Engineer: The target is an SgcJ/EcaC family oxidoreductase from Myxococcota.

Target sequence: MASSASQAGAEDTTTPSTDEKAIRDLVEAWAQAVRDGDMDGVLAHHTMDVVMFDVPLPLQRTGLAAYRAAWEPFLSGGPHRGFTLGELSITAGGAAAFCHALVRVGDENDFAVRLTLGLVKARGRWLIAHEHHSAPLAEG

Starting minibinder: SLTEREKREKAERLLAEALREFFAEHPEKKRLYESTGDPEIRRQILQEANAGNSWIDQVLVIQMLGI

Modelled complex:
């Protein structure tokens, strides 16, 4: 009685790497879709009500239609093979997670953009609910 | 990789080119930019022009020039 409950609990509670692996695969698939110019792949892992913050105006974009519109000019310029995530760090809880990374876009740019994602788990699947792109202002 | 001075110089070139293209397409905005005394109107026009740059170039312009 006690040993079977103990074994199930220990194995179940010691695998944050399962959620971390799922989120890592999701984020890398998203980045690969960006490199490939694959809009469907860029959208595929986001909630319908995603909120995006980006460096240029507007202050925020809400929903997949606005999210798609934000990415359309970038993706229509062709593949972005240099689009790279560095230092991806994932913190996963049971139903919510966040991660952050540094973003490089092309050969001339170092990692110049910061990416933060907020994720939710719905019906066993992780989805991006918040996507934040930021960059520090330079001092003149 | 570029130094901060080189990034600022690139951002200045990108914004100047974007303004030239924007004003060619929107001569009424050029007249407004040249005649207004309102710095907020000038900044809005700079932001509108910058929106014509690619995303990463828009980011560089904002980062280096504060518009």

Analyst: All structures and binding effects here are computed, and would need experiments to confirm them.

Engineer: Is the binder's K10->S/Q63->L variant predicted to bind the target more strongly?

Analyst: No, it appears to bind far more weakly, with no reliable bound pose. Binder K10, in helix 1, has no lasting target contact, while Q63, in helix 4, hydrogen bonds to the backbone of target P136 and pairs backbone to backbone with A138. Leucine's side chain cannot hydrogen bond, a plausible cause, though the two substitutions are not separated.

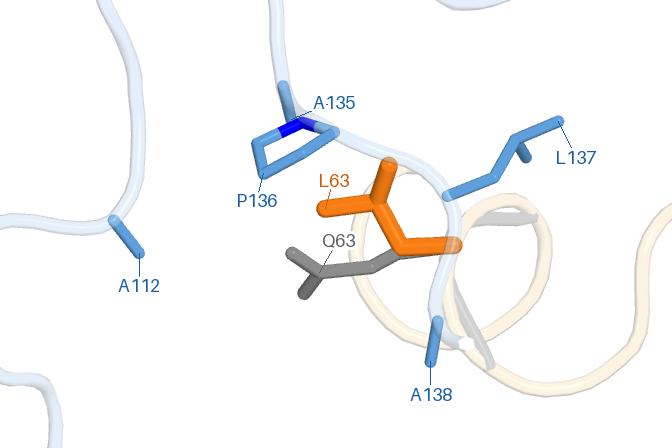
Q63->L laid onto the earlier design's pose, with the old side chain gray, the new one orange and target residues, including P136 and A138, blue. These views use one predicted model apiece and draw its polar contacts as dashes; the text goes by what most predictions agree on, which may be fewer bonds.

Engineer: Does R8->T/M64->V improve binding?

Analyst: No, it makes predicted binding worse. Binder R8 reaches from helix 1 to hydrogen bond with the backbone of target E139, and the shorter threonine loses that contact. In helix 4, M64 rests against target A138, which valine only grazes. Either change could be responsible.

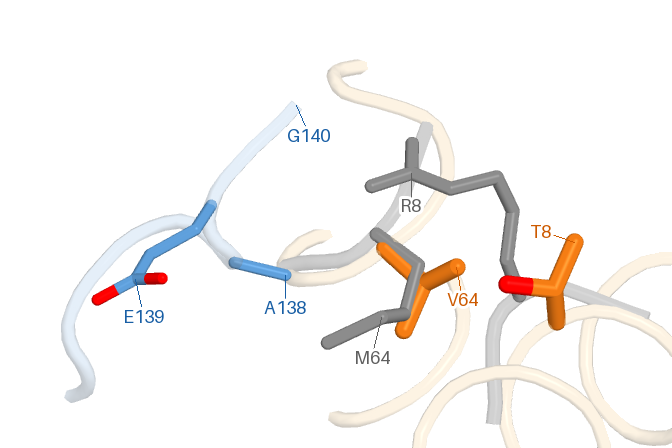
R8->T/M64->V with target A138, E139 and G140.

Engineer: Explain how Q63->E changes binding.

Analyst: It sharply erodes predicted binding, and the binder cannot be placed with confidence. Glutamate is about the size of glutamine, but is negatively charged and lacks its hydrogen bond donor. That probably suits the backbone carbonyl of target P136 poorly.

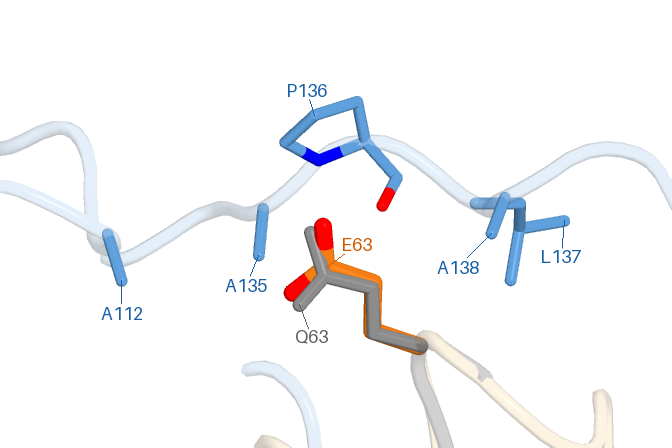
Q63->E laid onto the earlier design's pose, beside target A135 through A138.

Engineer: Is the Q63->N variant predicted to bind more strongly?

Analyst: No, it appears far weaker, again without a dependable pose. Asparagine keeps the amide but is one carbon shorter, so reach toward target P136 may matter in this design. The starting sequence remains the running best.

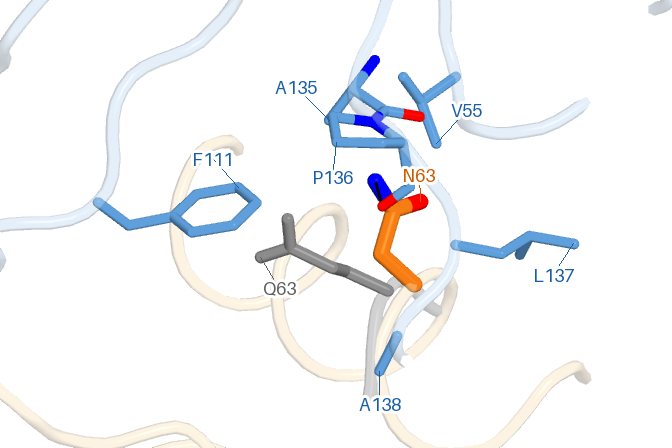
Q63->N with target V55, F111 and A135 through A138.

Engineer: Does Q47->M improve binding?

Analyst: No, it is predicted to be roughly neutral. Binder Q47, in helix 3, only brushes target L57. Methionine settles against that leucine, a reasonable hydrophobic match, but the closer contact brings no clear benefit and is not kept.

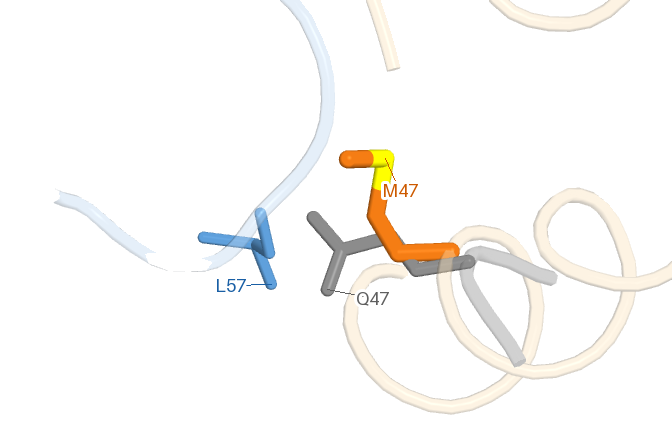
Q47->M beside target L57.

Engineer: Briefly, how does M64->Q change binding?

Analyst: It boosts predicted binding and becomes the running best. The contacts do not explain why: glutamine only skims target A138, where methionine sits snugly, and binder R8 loses its hydrogen bond to target E139. Neither contact therefore seems essential, and a polar residue may simply suit this spot near the binder's end.

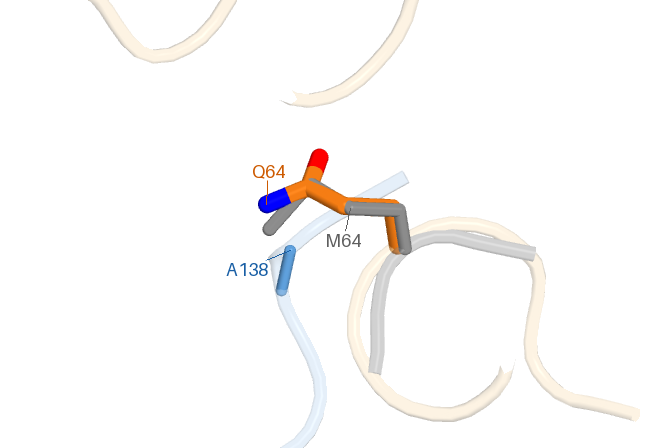
M64->Q beside target A138.

Engineer: With Q64 carried forward, is the Q47->K/Q63->E variant predicted to bind more strongly?

Analyst: No, it appears far weaker, and no trustworthy pose emerges. In the running best, Q47 hardly meets target L57, whereas Q63 lies against target L137 and hydrogen bonds to P136 and A138. Glutamate is the likelier cause, given its earlier effect alone, but lysine's share is unknown.

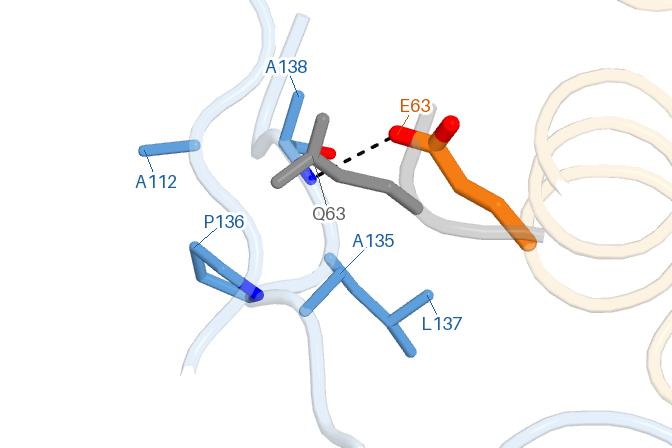
Q63->E with target A112 and A135 through A138.

Engineer: Does W55->Y/Q63->N improve binding?

Analyst: No, computed binding is worse. Binder W55, in helix 4, hydrogen bonds to target D54 and nestles among D54, P56, F74, V105, V113 and H133. The smaller tyrosine keeps the bond but packs only against D54 and P56. Binder N63 retains the bonds to target P136 and A138, so asparagine can reach here, though it rests on A135 instead of L137. Target D110 also loses a hydrogen bond from binder S1 and a salt bridge from K7. The cost cannot be assigned to one substitution.

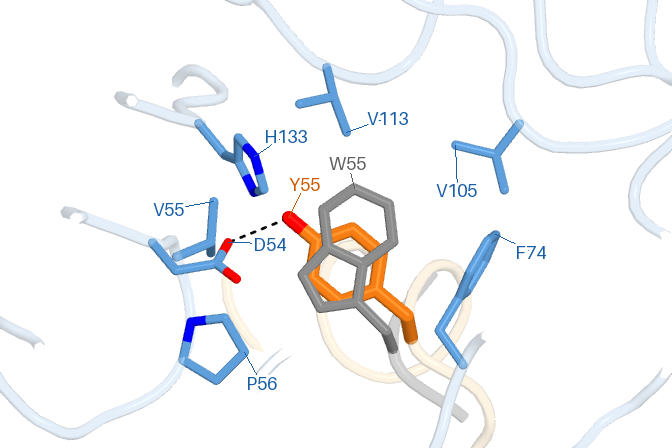
W55->Y among target D54, P56, F74, V105, V113 and H133.

Engineer: Explain how N53->L/W55->Y changes binding.

Analyst: It boosts predicted binding, and both substitutions join Q64 in the running best. This time binder Y55 hydrogen bonds to target D54 and H133, as a hydroxyl that both donates and accepts can, and packs against D54, P56, F74 and V113. Binder position 53, in a loop, makes no persistent contact before or after. Elsewhere, binder Q47 closes onto target L57, while S1 loses its bond to target D110. Tyrosine's fit seems to depend on the surrounding sequence, and leucine may help indirectly, so the gain belongs to the pair.

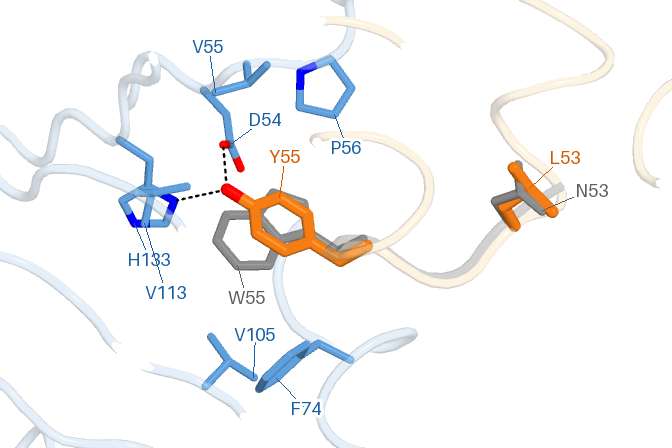
N53->L/W55->Y with target D54, P56, F74, V113 and H133.

Engineer: Is the Y55->N variant of that design predicted to bind more strongly?

Analyst: No, it appears to bind far more weakly. Asparagine still hydrogen bonds to target D54, but gives up the H133 bond and all the ring's packing. Binder Q47 also leaves target L57. New contacts from binder I56 to target F74 and from binder V59 to target P56 do not compensate, suggesting that this pocket needs filling as well as a polar partner.

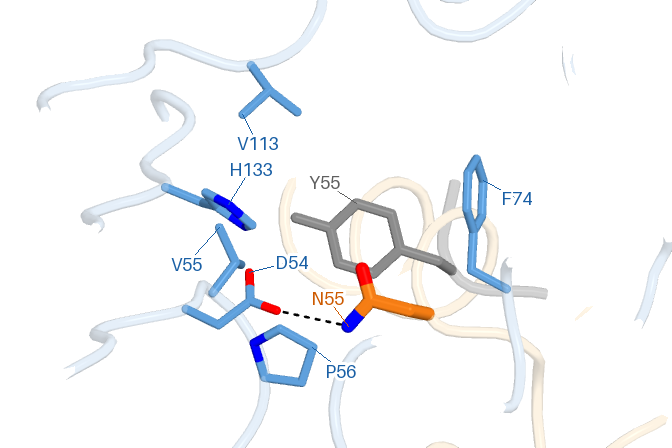
Y55->N among target D54, P56, F74, V113 and H133.

Engineer: Does E25->A/I56->V improve binding?

Analyst: No, the prediction is roughly neutral. Binder position 25, in helix 1, has no stable target contact with either side chain. At position 56, in helix 4, valine leans on target V105 as isoleucine does, despite having one carbon fewer.

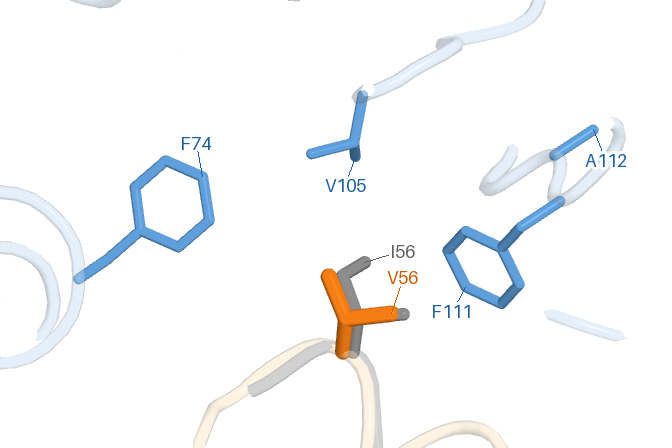
I56->V with target F74, V105, F111 and A112.

Engineer: What does E40->A/I56->V do to binding?

Analyst: It leaves predicted binding about as is. Neither glutamate nor alanine at binder position 40, in helix 3, engages the target consistently, and V56 again meets target V105. That negative charge seems dispensable, and the running best is unchanged.

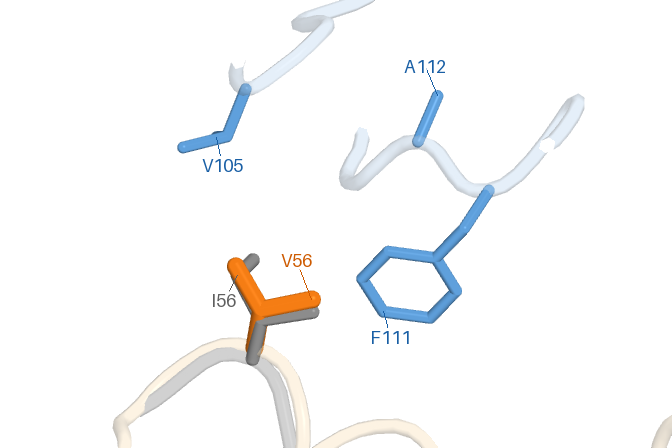
I56->V with target V105, F111 and A112.

Engineer: Is the K7->E/V59->T variant predicted to bind more strongly?

Analyst: No, it appears far weaker. Binder V59, in helix 4, sits against target V55 and V113. Threonine keeps V55 but trades V113 for F111, while binder I56 picks up target F74 and F111. Position 7, in binder helix 1, only grazes target D110 either way. A hydroxyl on a hydrophobic patch could be costly, as could a negative charge near aspartate, and this variant cannot distinguish them.

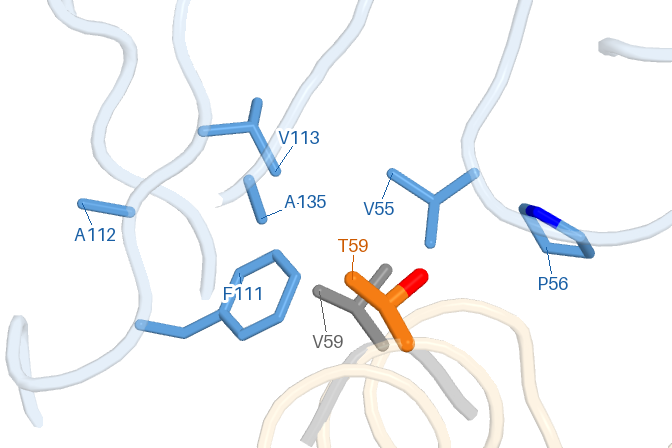
V59->T with target V55, P56, F111 and V113.

Engineer: Does I56->V alone improve binding?

Analyst: No, it is computed to be roughly neutral. The contact with target V105 persists, as in both paired variants, so either branched hydrophobic residue seems adequate. The running best keeps I56.

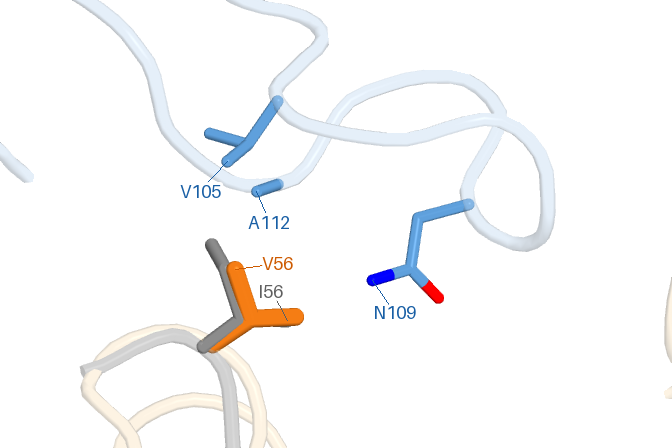
I56->V with target V105, N109 and A112.

Engineer: Explain how K7->Q/V59->K changes binding.

Analyst: It severely erodes predicted binding, leaving the pose uncertain. Lysine brings a long, charged side chain to where binder V59 meets the hydrophobic target V55 and V113, probably a poor match. Glutamine also removes a positive charge near target D110, which may contribute.

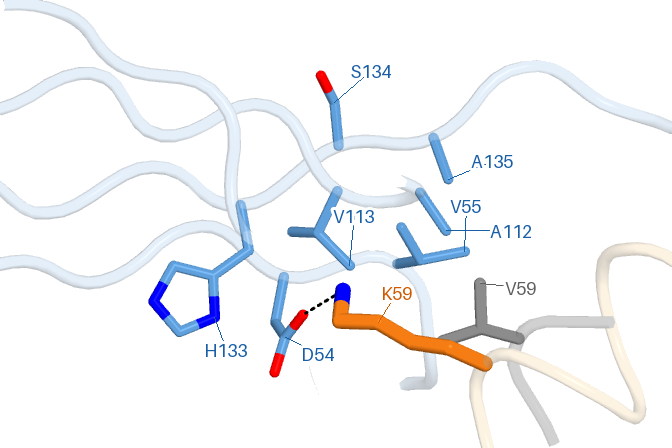
V59->K with target D54, V55, V113 and H133.

Engineer: Is the K7->Y/V59->F variant predicted to bind more strongly?

Analyst: No, it appears far weaker, with no convincing placement on the target. Phenylalanine is hydrophobic but may be too bulky for valine's place against target V55 and V113. However, every substitution at binder V59 also replaces K7, so the loss of that lysine near target D110 remains a possible explanation.

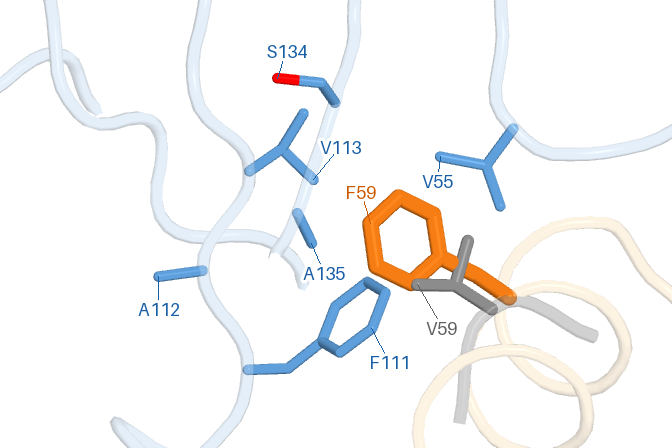
V59->F with target V55, F111, V113 and A135.

Engineer: Which design is best overall?

Analyst: The one carrying N53->L/W55->Y/M64->Q. It is predicted to bind far better than the start, with a confidently modelled interface.

Final sequence: SLTEREKREKAERLLAEALREFFAEHPEKKRLYESTGDPEIRRQILQEANAGLSYIDQVLVIQQLGI

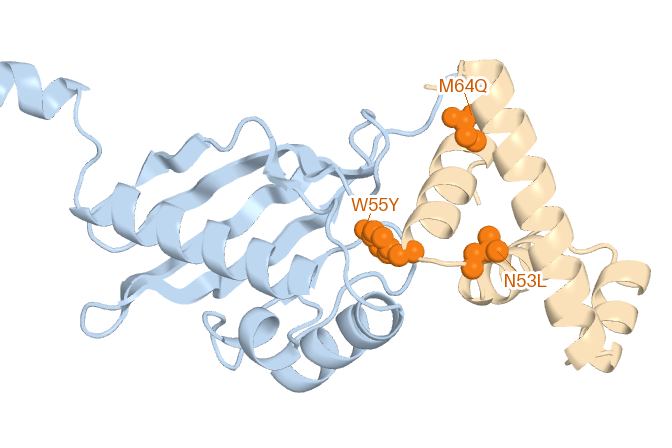
The whole final complex, with the target pale blue, the binder pale orange and side chains that differ from the start as orange spheres.

Engineer: What does this target want from a binder?

Analyst: The predictions favor an interface carried by binder helix 4. At position 55, they favor an aromatic ring that can also hydrogen bond, packing against target P56, F74 and V113 while bonding to D54. Tryptophan does this, and tyrosine paired with binder L53 fares better, adding a bond to target H133. At binder position 63, they favor glutamine, whose length and neutral amide seem to suit the target loop around P136 and A138.

Between those anchors, the favored design has modest hydrophobic side chains: isoleucine or valine at 56 against target V105, and valine at 59 against target V55 and V113. Binder Q58 rests on target P56 and binder I62 on target V55 and P56, though neither is varied. Glutamine is preferred to methionine at binder position 64, for reasons the contacts leave open.

The predictions argue against shrinking binder position 55 to asparagine, replacing Q63, or combining the loss of K7 with a polar, charged or bulky residue at 59. They show no clear gain from methionine at 47 or from the variants with alanine at 25 or 40.